Designing a helical minibinder against a MarR-type protein

The site on this target, an HTH MarR-type domain-containing protein from Betaproteobacteria, mixes greasy methionines, leucines and valines with charged side chains and the exposed backbone of a loop. A binder has to cover the nonpolar surface while compensating any polar group that it cuts off from water.

Target sequence: MNSLQHHHWDVSLDPHTVPVFLWLQWAHRRSLQPMQPTLARHGLSSAEFDLLATLRNAEPEHTLTPSQLLTQMLLTSGGLSKVMAQLEARGLIARLCRDDDRRIKPVRLTTDGKALIEQAMAETVANAGEWLRGALTAEERSQLIGLLMQLVHTDVTAQ

The starting design is a 66-residue minibinder that meets the target with two helices: SAREQLEELKELHEKEAERLKAEIKAVKENNDEDDPEVKAIIEALEEYYQQVRFWLNIIIFLISLL

All structures and effects described here come from computation, and none from experiment. Each variant is made from, and compared with, the best design so far, called the reference.

Changing binder Phe54 to Tyr is predicted to be neutral. On helix 2, either ring lies against target Met35, Phe49 and Thr124, and the tyrosine adds a hydrogen bond to Thr124. That bond may only repay the cost of taking the hydroxyl out of water. The starting design remains the reference.

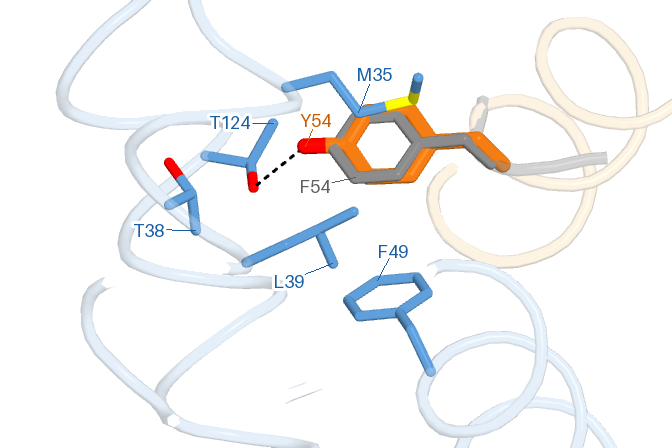
Binder Phe54 to Tyr, with the old side chain in gray, the new one in orange and target residues, including Met35, Phe49 and Thr124, in blue. The close-ups each come from a single predicted structure, whose polar contacts are dashed; the text goes by what most predictions agree on, which may be fewer bonds.

Lys21 to Arg, on binder helix 1, is expected to leave affinity about the same. Lysine donates a hydrogen bond to the backbone of target Thr71, whereas arginine rests against Leu74. One modest interaction seems to replace another, and Lys21 stays.

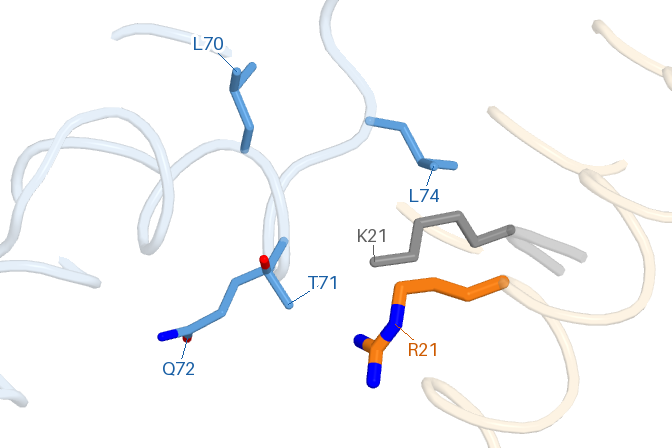
Binder Lys21 to Arg beside target Leu70, Thr71, Gln72 and Leu74.

The variant combining Gln5 to Arg with Asn57 to Asp is expected to be a much weaker binder. The binder's Asn57, on helix 2, hydrogen bonds to target Asp50 and to the target's own Asn57. Aspartate keeps the latter partner but brings a negative charge close to Asp50. On helix 1, Arg5 gives up the glutamine's contact with target Met149 and only grazes Ile145, while binder Lys21 loses its backbone bond. Charge repulsion is a likely cause, although the substitutions are not separated. Neither is kept.

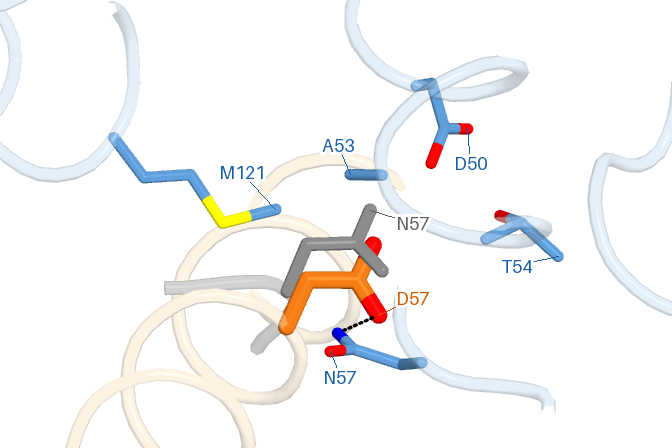
Binder Asn57 to Asp among target Asp50, Ala53, Thr54 and Asn57.

Together, Ile58 to Phe and Phe61 to Met are predicted to impair binding severely. In the reference, these helix 2 residues cover adjoining surface: Ile58 meets target Met121 and Thr124, and Phe61 meets target Arg56, Glu118, Met121 and Ala122. The variant cannot be placed reliably on the target, so its contacts are unknown. Crowding at 58 or loss of the ring at 61 could be responsible, and both changes are dropped.

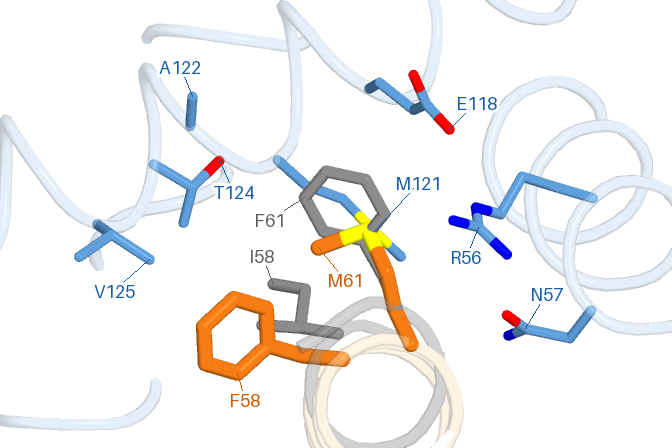
Binder Ile58 to Phe and Phe61 to Met, with target Arg56, Glu118, Met121, Ala122 and Thr124.

Leu65 to Ile is predicted to be neutral. At the end of binder helix 2, either side chain only brushes target Arg56, so moving the branch point probably changes little at the interface. Leucine is retained.

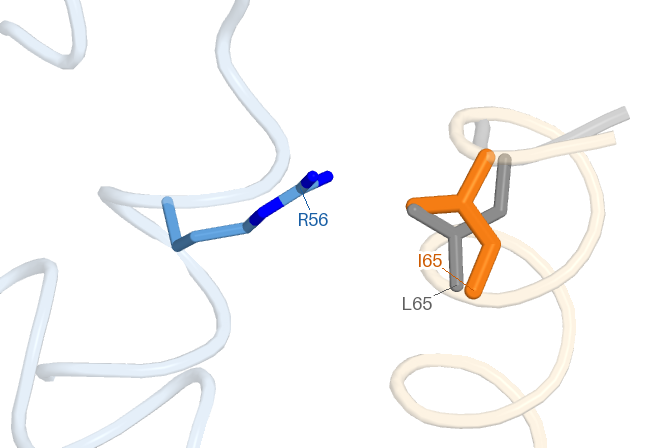
Binder Leu65 to Ile near target Arg56.

Binder Phe61 to Leu, made alone, is expected to reduce affinity greatly. Again the modelling finds no dependable arrangement of the complex, but here the loss belongs to a single substitution. Leucine is hydrophobic too, which suggests that the surface between target Arg56 and Met121 needs the breadth of a flat ring. The reference is unchanged.

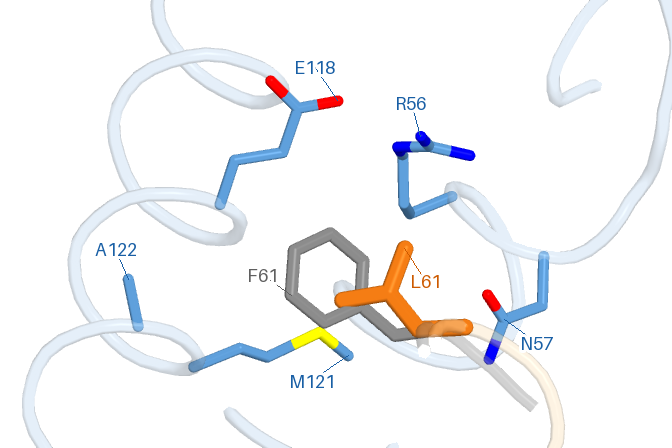
Binder Phe61 to Leu, with target Arg56, Glu118, Met121 and Ala122.

Pairing Gln5 to Ile with Phe61 to Trp is predicted to improve binding. Ile5 keeps the contact with target Met149, now through a wholly nonpolar side chain. Trp61 lies against target Arg56, Met121 and Ala122, though it no longer meets Glu118. Elsewhere, binder Gln51 gains contact with target Met35, and binder Ser64 loses its hydrogen bond to Arg56. The larger ring may cover its patch better, and isoleucine may be a better neighbour for methionine, but the credit cannot be divided. This variant becomes the reference.

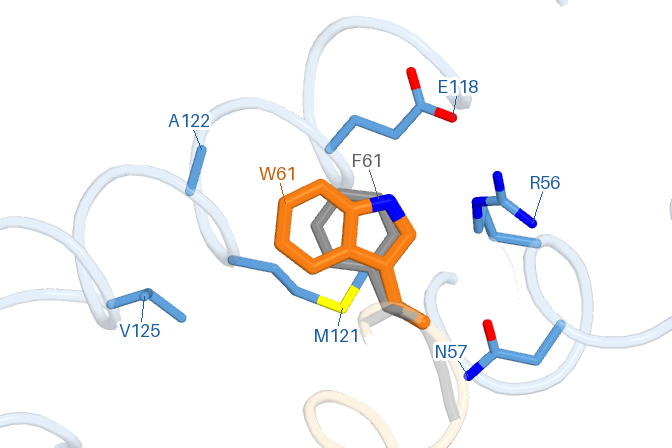
Binder Phe61 to Trp, with target Arg56, Glu118, Met121, Ala122 and Val125.

Tyr49 to Leu, on binder helix 2, is predicted to be deleterious. Both residues touch Leu74 in the target loop, and binder Lys21 even gains a hydrogen bond to the backbone of target Gln72, so the contacts do not explain the loss. An aromatic face may simply fit this loop better. The substitution is discarded.

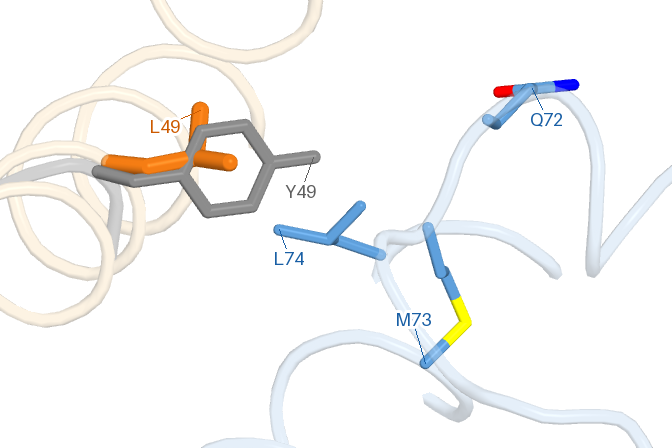
Binder Tyr49 to Leu beside target Gln72, Met73 and Leu74.

With Leu12 to Gln, the design is expected to bind about as well as the reference. This helix 1 position only skims target Val152 whether it is nonpolar or polar, as might be expected at the rim of an interface. Leu12 stays.

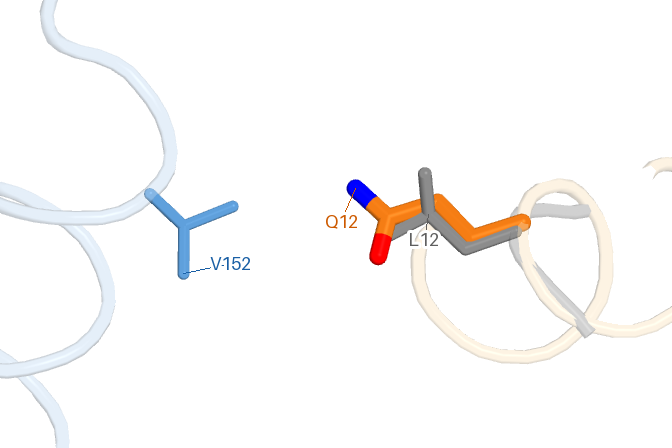
Binder Leu12 to Gln near target Val152.

Gln50 to Glu, on binder helix 2, is predicted to have no clear effect on binding. Glutamate has nearly the shape of glutamine and sits against target Ser46 in the same way. The added charge appears to be tolerated here, but it is not carried forward.

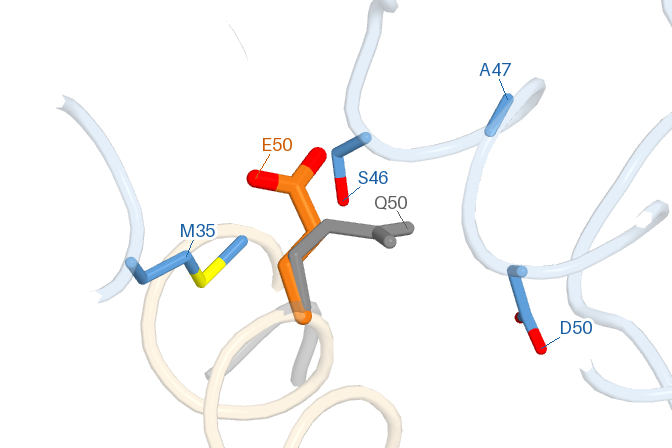
Binder Gln50 to Glu, with target Met35, Ser46, Ala47 and Asp50.

At the same position, Gln50 to His is expected to enhance affinity. Target Ser46 is the partner before and after, so the contacts offer no clear reason. Perhaps the compact ring fits this spot better than the more flexible glutamine or glutamate. His50 joins Ile5 and Trp61 in the reference.

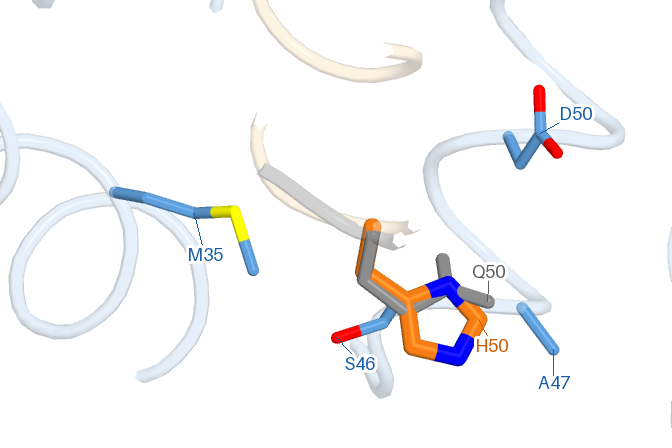
Binder Gln50 to His, with target Met35, Ser46, Ala47 and Asp50.

A variant carrying Glu8 to Asp and Tyr49 to Arg is expected to be a weaker binder. On helix 1, Glu8 both hydrogen bonds to target His153 and lies against it, while the shorter aspartate keeps only the bond. Arg49 still reaches target Leu74, but binder Lys21 loses the contact it has with that residue in the reference. Shorter reach at 8 and the missing ring at 49 are both plausible causes. Neither change is adopted.

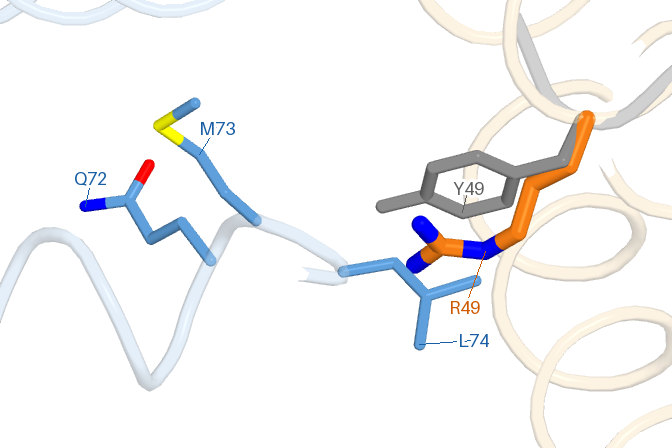
Binder Tyr49 to Arg beside target Gln72, Met73 and Leu74.

Leu12 to Val with Trp61 to Tyr is predicted to impair binding. Val12 has no consistent contact with the target, and Tyr61 meets target Arg56, Glu118 and Met121 but leaves Ala122. Binder Tyr49 gains a bond to the backbone of target Gln72, while binder Gln51 loses one to the backbone of target Leu32 and binder Phe54 parts from target Thr38. Since position 12 tolerates glutamine, the smaller ring at 61 is the likelier cause, though it is not tested alone. The reference stands.

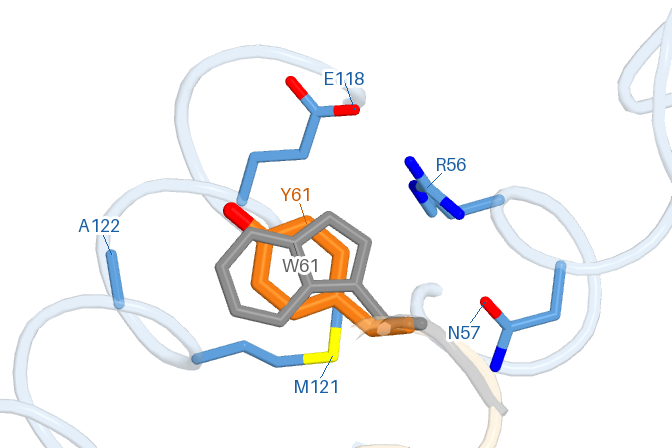
Binder Trp61 to Tyr, with target Arg56, Glu118, Met121 and Ala122.

Combining His50 to Val and Ile58 to Tyr is predicted to be strongly deleterious. Val50 hardly reaches target Ser46, and Tyr58 meets target Val125 in place of Met121 and Thr124. Binder Gln51 loses its hold on target Leu32 and Met35, and contacts rearrange along target Leu70 to Leu74. The bulky ring may be displacing the helix, which would agree with the variant containing Phe58, but each of these variants has a second substitution. Both changes are rejected.

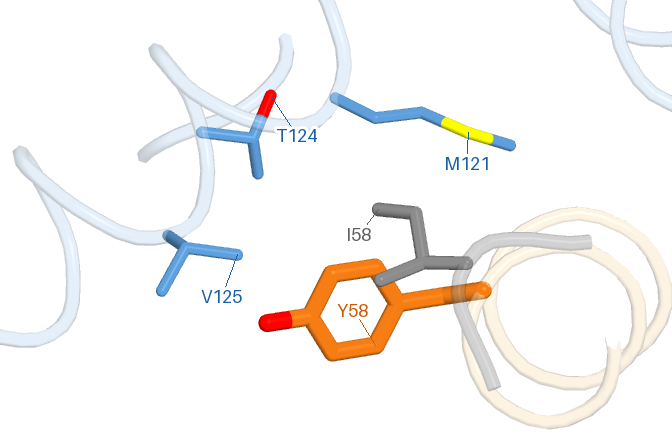
Binder Ile58 to Tyr, with target Met121, Thr124 and Val125.

Arg53 to Glu, on binder helix 2, is expected to reduce affinity sharply. Arginine forms a salt bridge with target Asp50 and a hydrogen bond with Thr54. Glutamate makes neither and has only glancing contact with target Asp50 and Gln72. Binder Gln51 and Phe54 also lose contacts, and a new hydrogen bond from binder His50 to Asp50 does not compensate. Replacing a complementary charge with a like one probably accounts for the loss, and Arg53 stays.

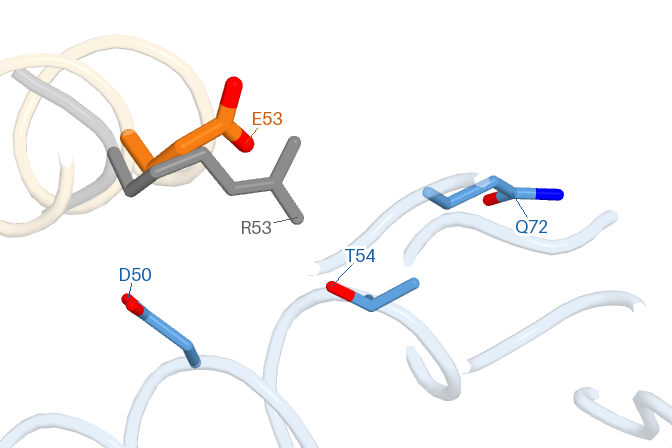
Binder Arg53 to Glu, with target Asp50, Thr54 and Gln72.

The charge reversals Glu8 to Lys and Glu46 to Arg are together predicted to impair binding. Lys8 loses the hydrogen bond to target His153 and only grazes that residue and Met149. Position 46, on helix 2, remains at the fringe of target Leu74. Binder Tyr49 gains a bond to the target backbone at Gln72, and binder Gln51 loses its bond at Leu32. The direct contacts point toward position 8 without proving it responsible. Both glutamates are kept.

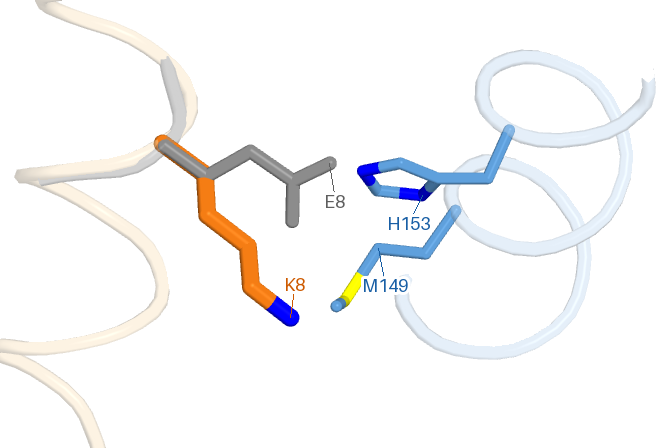
Binder Glu8 to Lys near target Met149 and His153.

With Tyr48 to Glu and Tyr49 to Phe, the design is expected to be a stronger binder. Position 48, on helix 2, makes no lasting contact with the target in either form. Phe49 keeps target Leu74 and adds Met73. Binder Lys21 exchanges its contact with Leu74 for hydrogen bonds to the backbone of target Leu70 and Met73, and binder Glu46 settles against Leu74. Removing the hydroxyl may let the ring nestle closer to the loop, although an indirect contribution from Glu48 cannot be excluded. Both substitutions are carried forward.

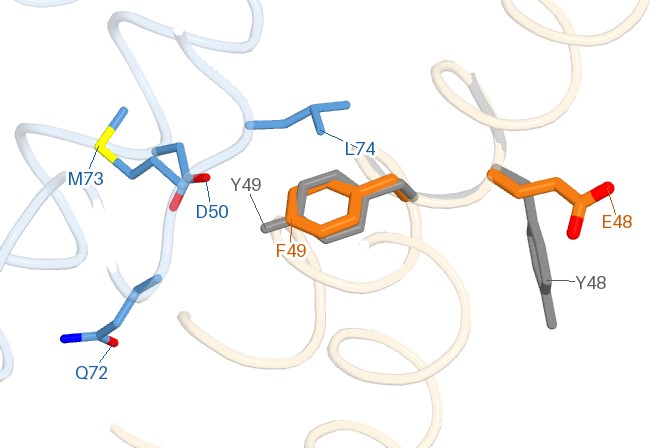
Binder Tyr48 to Glu and Tyr49 to Phe, with target Asp50, Gln72, Met73 and Leu74.

The best design overall thus carries Gln5 to Ile, Tyr48 to Glu, Tyr49 to Phe, Gln50 to His and Phe61 to Trp. It is expected to be a much stronger binder than the starting design, and its interface is modelled with confidence.

Final sequence: SAREILEELKELHEKEAERLKAEIKAVKENNDEDDPEVKAIIEALEEEFHQVRFWLNIIIWLISLL

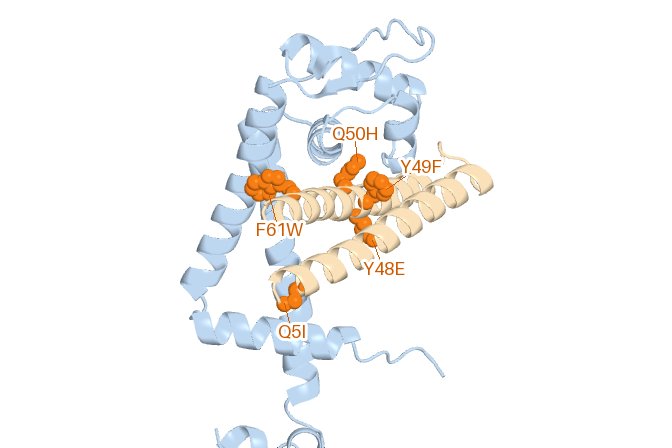
The whole final complex, with the target in pale blue, the binder in pale orange and the side chains that differ from the start as orange spheres.

The predictions favor a binder whose helix 2 carries most of the interface, with a polar centre and nonpolar contacts around it. At the centre, target Asp50 is served by a positive charge at binder position 53 and a neutral hydrogen bond donor at 57. Position 61 calls for a broad aromatic ring against target Arg56, Met121 and Ala122, with tryptophan in the best design, and position 58 for a compact hydrophobic residue such as isoleucine. Phenylalanine or tyrosine serves at 54, histidine is the best residue tried at 50, and an aromatic ring at 49, phenylalanine in the best design, suits target Met73 and Leu74. Helix 1 lends support through Ile5 against target Met149, Glu8 reaching target His153, and Lys21 bonding to the target backbone.

The predictions argue most directly against an acid at binder position 53 and against leucine at 61 or 49. Paired substitutions also warn against an acid at 57, large rings at 58, and a shortened or positive side chain at 8. Peripheral positions 12 and 65 offer no predicted gain from the changes tried, and an extra hydrogen bond does not by itself promise better predicted binding.